Editing a minibinder against a bacterial DUF5615 protein

The target is a bacterial protein containing a DUF5615 domain. Its binding site combines a short helix with the strand at the end of its chain.

Target sequence: MRFLIDAQLPIRLARLLREFGYDTIHTRELPAQNKTPDSTINLISLQDKRIVITKDSDFVNSFLASQKPYKLLLISTGNIKNSDLEALFVANLGAMVKLLDQHSYIEVSRDSITVHC

The binder has 93 residues and meets this site with two helices joined by a loop.

Starting sequence: NEDESEEERERRRRKLRKTKRLAKQLKARYLRLRRKNRKRYEREEREYEVRNLKMSSSGGGGGFPSDMAMFYRLMKLMERVYRKFLRYIRKNQ

Predicted complex (target, then binder):
């Protein structure tokens, strides 16, 4: 299972997911870094079958409208410390991966995981 | 607005064009899915309406079972996003 983390989220999250054995890249690691357009992120997601992790609801819009990216994990925590975000992932990564094996769009808040489709 | 820089105007025009494109794509996808699945959509809509009538005191539309009517819930989400697109277009053209 492979991930692509959007620029608005910390690169530390990519390192965390790699420590758990998941092939993960962060947008900052791409040639255009934080200036990488959403269309390029969606293309990489489809080509490599990378689940996009993002806080940006623009990806929800394109997912519903044009089925891009490949799969979507939306972070809807609001303002959150990097350490708290990492703890959230550590605590819930098994559940997230299990759901993303069967589903294409899930949403993760501080208190819940919602399956949208 | 009158004090908007040229950069801000260009960014707003770009977002408006993108929103119009996404709205067109979403409508086309929605209509294709509804047509292909018309009987399922109508059945799940009836079941959803009946369930919400029985649960009227618990809050509008919110109390559906987690695994029931997943297709119908997806269709309703697409409708909400489409309405959001139309509101943005109306305000910004």

All structures and outcomes here are computed, and none has been checked by experiment. Each mutant is made from, and compared with, the best design so far, called the reference. Edits always name binder positions.

Mutant 1. Problem: Binder Gln25 rests against target Ala65, and binder Leu74 against target Cys117. How is predicted binding affected by Q25F and L74M? Solution: Very negatively, and no reliable complex is predicted. A bulky ring at position 25 may crowd the target helix, but this pair alone cannot show which edit is responsible.

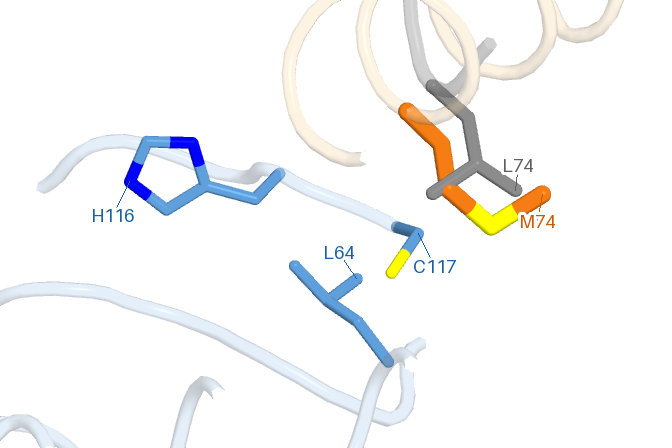
L74M is shown near target Leu64, His116 and Cys117, with the old side chain gray, the new one orange and target residues blue. Dashes in these pictures mark polar contacts in a single prediction; the text goes by what most predictions agree on, which may be fewer bonds.

Mutant 2. Problem: L74S puts a small polar residue in place of the leucine touching target Cys117. Is the interaction likely to be reinforced? Solution: No, it is predicted to be undermined. The serine only grazes target His116 and Cys117, probably because it lacks the nonpolar bulk to fill this space.

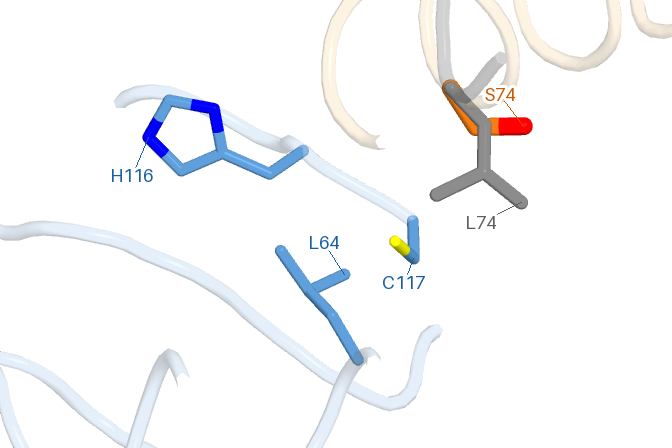
L74S is shown beside target Leu64, His116 and Cys117.

Mutant 3. Problem: Binder Arg29 hydrogen-bonds to the backbone of target Leu64 and leans on target Gln67, while binder Phe85 meets target Asn61. Is the mutant with R29I and F85T a predicted improvement over the reference? Solution: No, it is a large step backward, with no dependable placement on the target. Isoleucine's side chain cannot donate a hydrogen bond and threonine is much shorter than phenylalanine, so either edit could contribute.

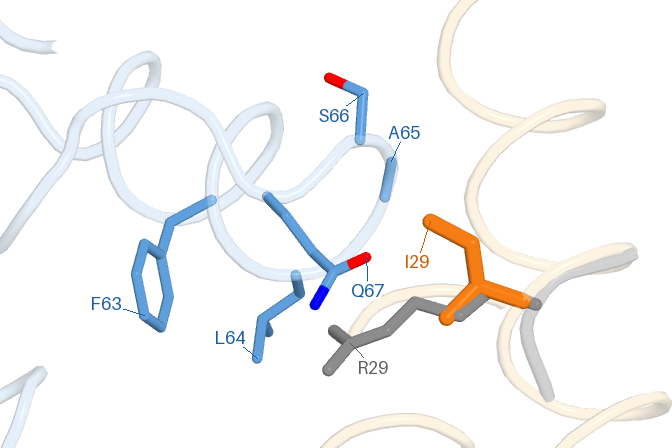
R29I is overlaid on the reference pose near target Leu64 and Gln67.

Mutant 4. Problem: Ser66, in the binder's loop, has no lasting contact with the target. Would S66D strengthen the binder's grip? Solution: Yes, predicted binding strengthens, and this mutant becomes the reference. The aspartate brushes target Thr114 and Val115. It may help settle the loop beside that strand, though such light contact hardly explains the gain.

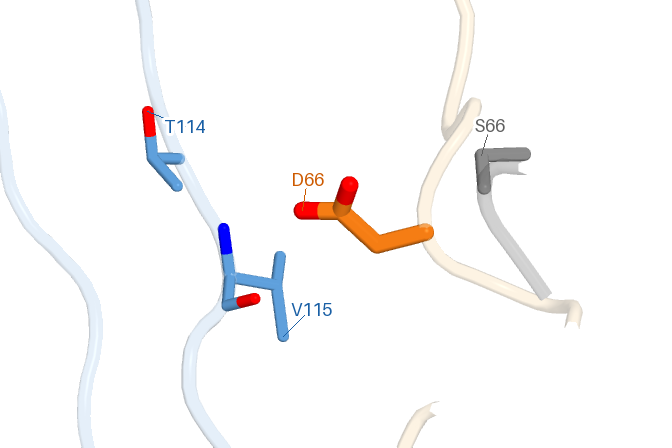
S66D is shown beside target Thr114 and Val115.

Mutant 5. Problem: Binder Leu22 touches target Ala65, binder Met70 touches target His103 and Val115, and binder Phe85 touches target Asn61, while binder Phe64 has no consistent partner. How do L22I, F64W, M70R and F85Y affect predicted binding? Solution: Very negatively, leaving the binder's position uncertain. Placing a charge against the nonpolar target Val115 is one plausible cost, but the four edits cannot be separated.

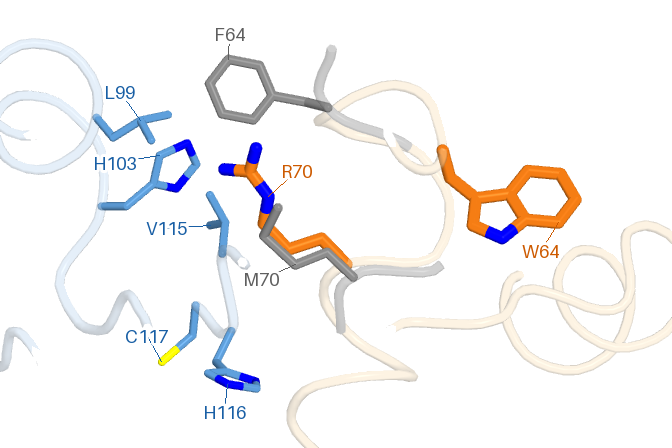
M70R and F64W are overlaid on the reference pose near target Leu99, His103 and Val115.

Mutant 6. Problem: Binder Lys18 just reaches target Asp38, and binder Leu26 sits against target Leu64 and Ala65. Are K18F and L26I likely to reinforce the interaction? Solution: No, it is predicted to be severely undermined, and no convincing complex emerges. Losing a positive charge near the aspartate may matter, as may isoleucine's branching close to the helix backbone.

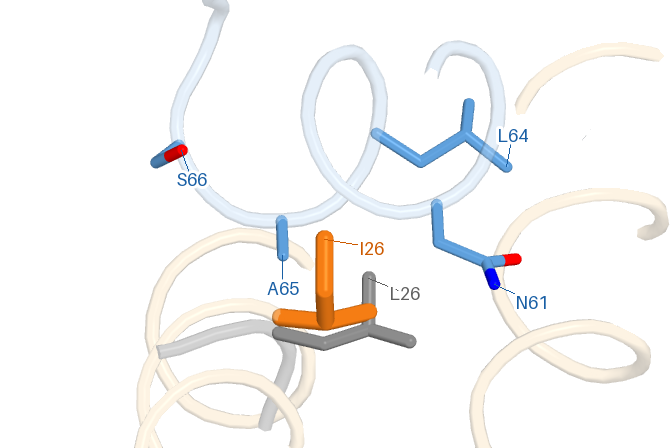
L26I is overlaid on the reference pose near target Leu64 and Ala65.

Mutant 7. Problem: Binder Leu31 makes no regular target contact, and binder Phe85 lies on target Asn61. Do L31R and F85M improve on the reference? Solution: Yes, they are a predicted improvement, and both are carried forward. The methionine keeps the contact with target Asn61, and the arginine finds no partner. Binder Lys15 gains a salt bridge to target Asp58, and binder Leu22 adds target Asn61 and Ser62. Meanwhile binder Gln25 slips off target Ala65, and binder Lys84 loses its hydrogen bond to target Asn61. Flexible methionine may let the helices settle differently, though L31R could also contribute.

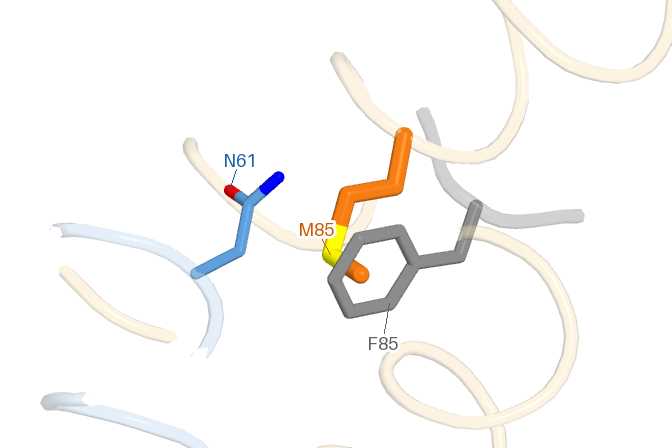
F85M is shown beside target Asn61.

Mutant 8. Problem: Asp67, in the binder's loop, has no stable partner on the target. Would D67T tighten the grip? Solution: No, predicted binding stays roughly where it was, and the edit is not kept. The threonine and binder Met70 both settle against target Val115, and binder Gln25 regains target Ala65, but binder Leu77 leaves target Tyr105. These changes may offset one another.

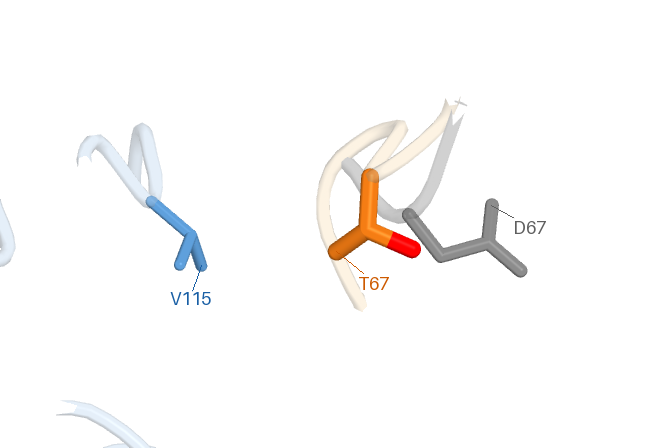
D67T is shown by target Val115, with the old binder overlaid on the new pose.

Mutant 9. Problem: Binder Lys15 pairs with target Asp58, and binder Leu22 covers target Asn61, Ser62 and Ala65. Binder Arg29 holds target Leu64 and Gln67, while binder Lys84 skims target Ser57. How is predicted binding affected by K15H, L22F, R29T and K84I? Solution: Very negatively, with no trustworthy bound arrangement. The edits probably sacrifice a salt bridge and a backbone hydrogen bond while crowding the target helix, in unknown shares.

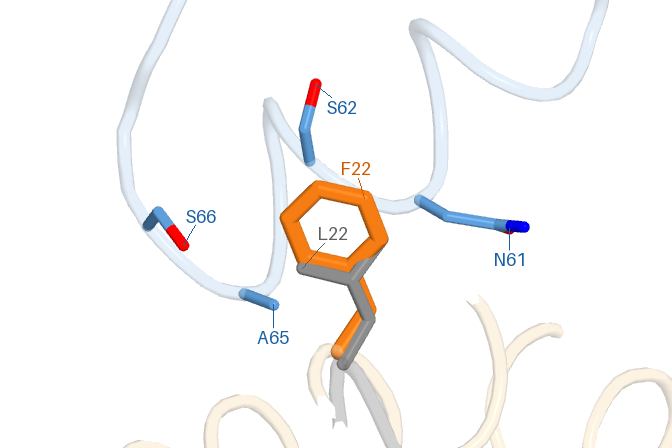
L22F is overlaid on the reference pose near target Asn61, Ser62 and Ala65.

Mutant 10. Problem: Binder Gln25 hydrogen-bonds to target Ser66, and binder Met70 lightly touches target His103 and Cys117. Binder Arg51 and Met68 have no regular contacts. Are Q25E, R51H, M68R and M70L likely to reinforce the interaction? Solution: Yes, it is predicted to be reinforced, making this the new reference. The glutamate keeps the hydrogen bond and adds target Ala65, the leucine rests on target Val115, and the other two new residues remain unengaged. Binder Pro65 gains target Ile113, although binder Lys15 and Leu77 lose target Asp58 and Tyr105, respectively. Better nonpolar packing along the strand may explain the gain, but no edit is tested alone.

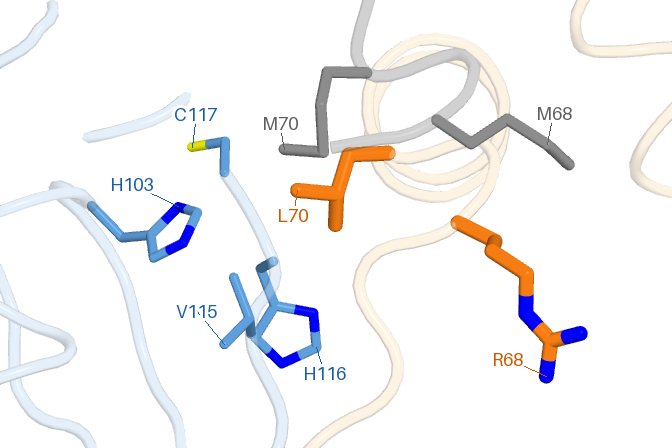
M70L and M68R are shown with target His103, Val115, His116 and Cys117.

Mutant 11. Problem: Binder Leu70 contacts target Val115, and binder Met78 contacts target Leu64. Is the mutant with L70F and M78I an improvement over the reference? Solution: No, it is a predicted step backward. The phenylalanine lies on target His103 instead, and the isoleucine scarcely reaches target Leu64. Binder Glu25, Phe64 and Pro65 lose target Ala65, Leu99 and Ile113, respectively. This lost packing seems to outweigh the return of the contacts with target Asp58 and Tyr105.

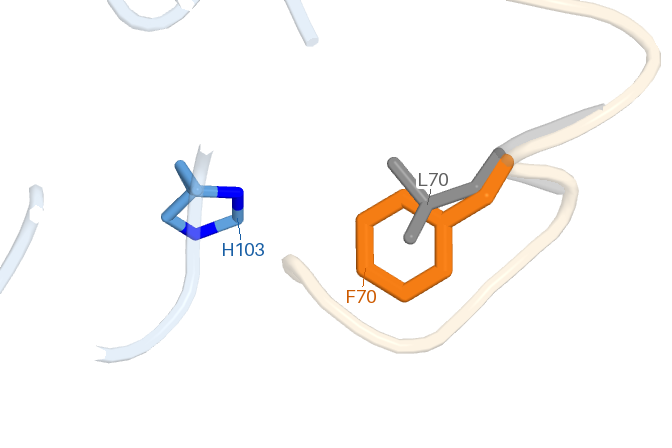
L70F is shown by target His103, with the old binder overlaid on the new pose.

Mutant 12. Problem: Binder Met85 lies against target Asn61. Would M85V strengthen the grip? Solution: No, the modelled grip weakens. Valine loses that contact, probably because it is too short. Binder Lys18 also loses a salt bridge to target Asp38, and binder Glu25 and Phe64 leave target Ala65 and Leu99, suggesting a shift across the interface.

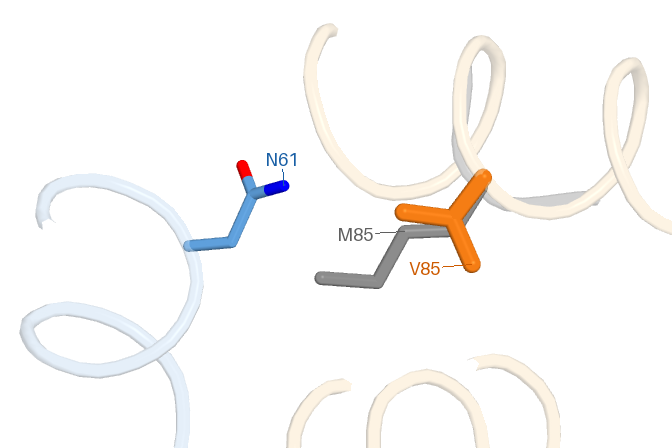
M85V is shown with target Asn61.

Mutant 13. Problem: Binder Glu25 touches target Ala65 and hydrogen-bonds to target Ser66, while binder Leu74 meets target Cys117. How do E25Q and L74F affect predicted binding? Solution: Hardly at all, so the reference stands. The phenylalanine spans target Phe63, Leu64 and Cys117, and binder Arg29 gains a hydrogen bond to the backbone of target Phe63. However, the glutamine keeps only target Ala65, and binder Phe64 and Met78 lose target Leu99 and Leu64, respectively. The ring appears to fit, with gains and losses roughly cancelling.

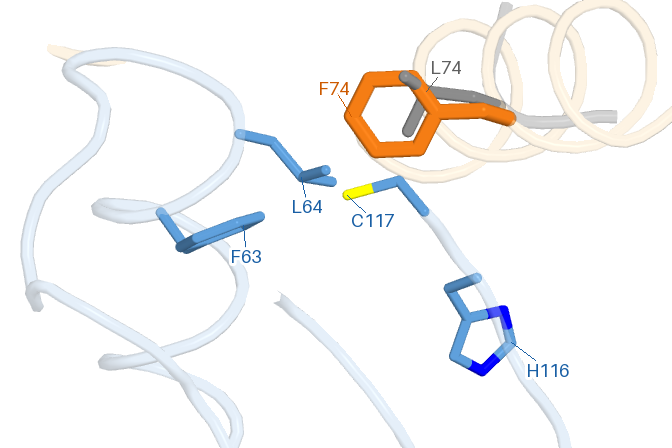
L74F is shown beside target Phe63, Leu64, His116 and Cys117.

Mutant 14. Problem: Binder Arg29 bonds to the backbone of target Leu64 and touches target Gln67, and binder Met85 meets target Asn61. Are R29D and M85L likely to reinforce the interaction? Solution: No, it is predicted to be badly undermined, and the binder cannot be placed reliably. Aspartate is short and cannot donate a hydrogen bond to a backbone carbonyl, which makes it a likely cause, though M85L may add to the loss.

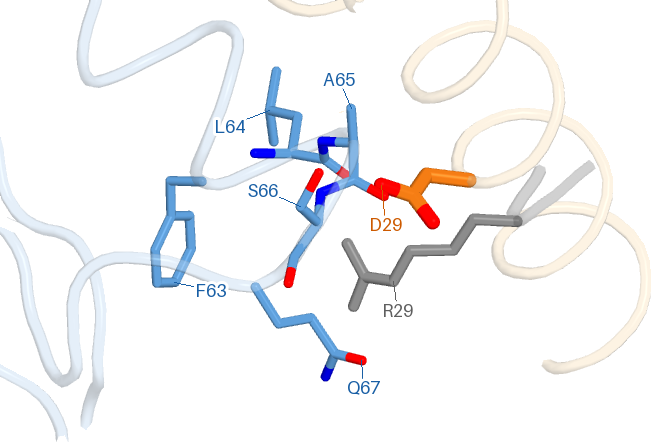
R29D is overlaid on the reference pose near target Leu64 and Gln67.

Mutant 15. Problem: Binder Glu25 engages target Ala65 and Ser66, and binder Leu70 engages target Val115. Do E25P and L70M improve on the reference? Solution: No, predicted binding takes a step backward. The proline loses the hydrogen bond and only brushes target Ala65, while the methionine moves to target Cys117. Binder Pro65 leaves target Ile113, although contacts with target Asp58 and Tyr105 return. Proline may distort the first helix, and methionine may fit the strand less well.

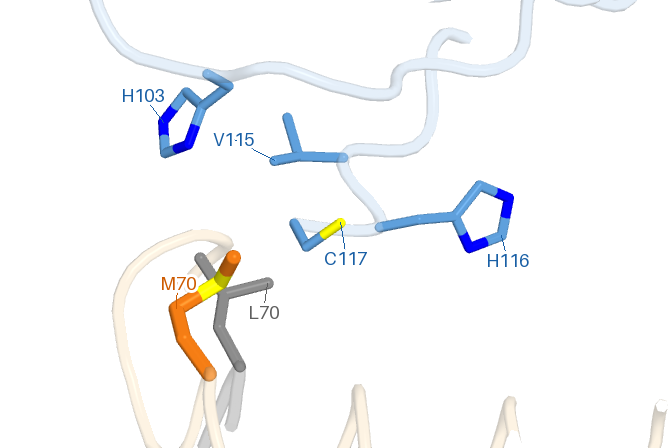
L70M is shown with target His103, Val115, His116 and Cys117.

Mutant 16. Problem: Binder Leu26 nestles against target Leu64 and Ala65, and binder Phe64 against target Leu99. Would L26K and F64Y strengthen the grip? Solution: No, the predicted grip is far weaker, with no clear docking position. Both edits bring polar groups to nonpolar contacts. Burying lysine's charge is plausibly the greater cost, though neither edit is isolated.

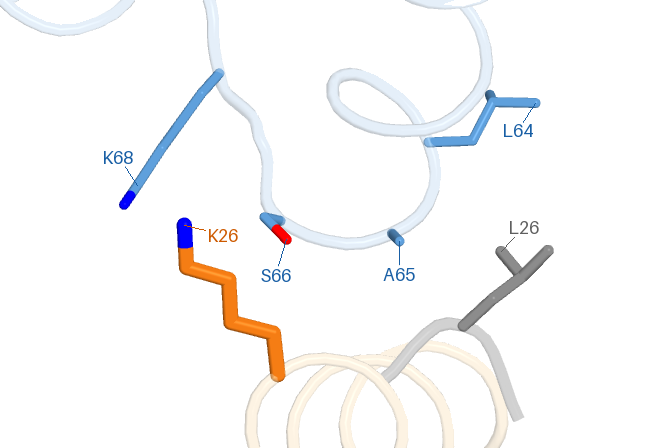
L26K is overlaid on the reference pose near target Leu64 and Ala65.

Mutant 17. Problem: Binder Lys18 forms a salt bridge with target Asp38, and binder Leu26 covers target Leu64 and Ala65. How is predicted binding affected by K18E and L26E? Solution: Very negatively, and no credible complex results. One glutamate would face a like charge and the other a nonpolar patch, so either could be responsible.

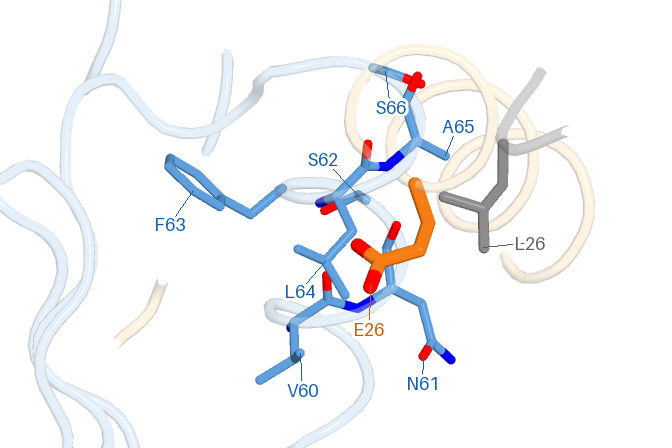
L26E is overlaid on the reference pose near target Asn61, Leu64 and Ala65.

Mutant 18. Problem: Binder Leu74 rests on target Cys117. Is L74M alone likely to reinforce the interaction? Solution: No, it is predicted to stay much as it is, and the reference keeps leucine. Methionine makes the same contact, presumably because it is similarly sized and nonpolar. This points to Q25F as the trouble in mutant 1, although the surrounding design has since changed.

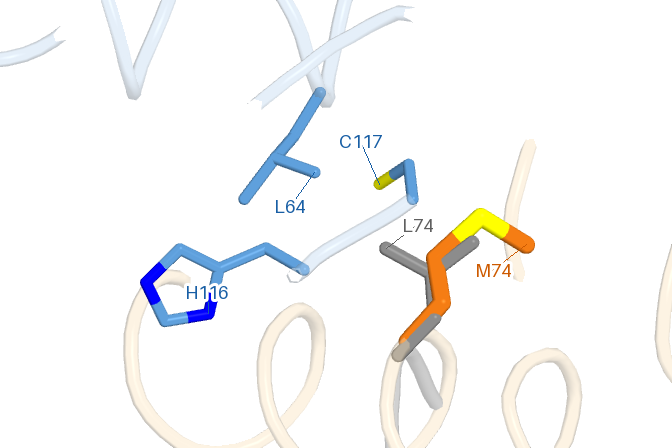
L74M is shown beside target Leu64, His116 and Cys117.

Mutant 19. Problem: Binder Leu22, Leu26 and Arg29 together cover target Asn61, Leu64, Ala65 and Gln67, while binder Phe64 touches target Leu99. Is the mutant with L22S, L26N, R29Q and F64M an improvement over the reference? Solution: No, it is a large predicted step backward, without a well-defined complex. Making both leucines polar and shortening the arginine probably strips the first helix of its main contacts, though the individual effects are unknown.

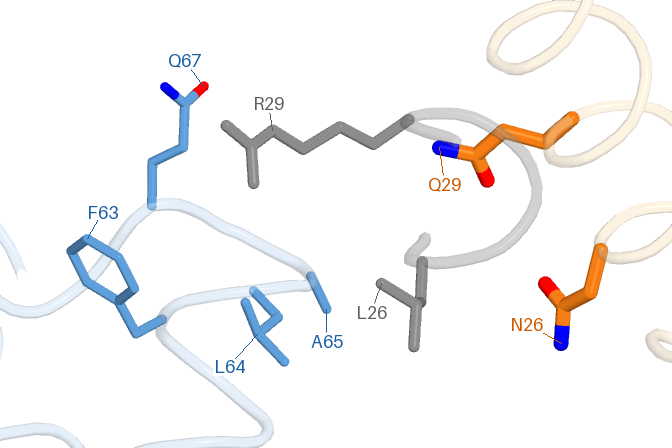
L26N and R29Q are overlaid on the reference pose near target Leu64, Ala65 and Gln67.

The best design overall is mutant 10, which carries S66D, L31R, F85M, Q25E, R51H, M68R and M70L. It is predicted to bind far better than the starting design, and its interface is modelled with confidence.

Final sequence: NEDESEEERERRRRKLRKTKRLAKELKARYRRLRRKNRKRYEREEREYEVHNLKMSSSGGGGGFPDDRALFYRLMKLMERVYRKMLRYIRKNQ

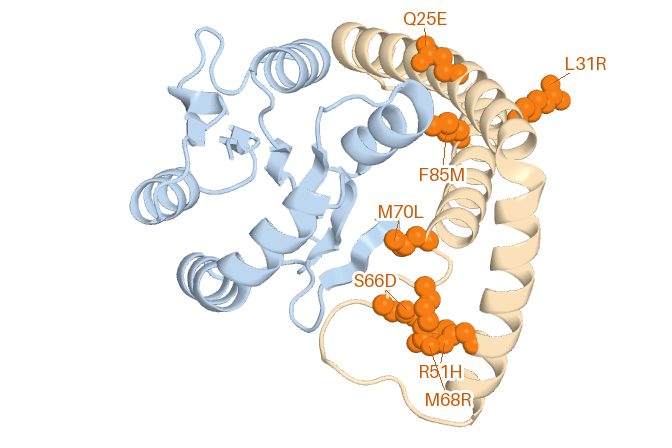
The final complex is shown with the target pale blue, the binder pale orange and side chains that differ from the start as orange spheres.

Along the target helix, the predictions favor nonpolar cover edged by polar contacts. Binder Leu22 and Leu26 cover target Asn61, Leu64 and Ala65, and binder Leu77, Met78 and Val81 close around target Leu64. At the edges, binder Arg29 hydrogen-bonds to the target backbone, binder Glu25 bonds to target Ser66, and binder Lys18 pairs with target Asp38. Binder position 85 does better with methionine, which reaches target Asn61, than with valine.

Along the target's terminal strand, they favor leucine at binder position 70 and a sizeable nonpolar residue at 74, where leucine, methionine and apparently phenylalanine all serve. Binder Arg73 adds a hydrogen bond to the backbone of target Val115. In the binder's loop, aspartate is preferred to serine at 66, while Phe64 and Pro65 lie against target Leu99.

The predictions argue against serine at binder position 74 and, less directly, against proline or phenylalanine at 25. Above all, they favor leaving binder Leu26 and Arg29 in place: every mutant that replaces either fares far worse, although each also carries other edits.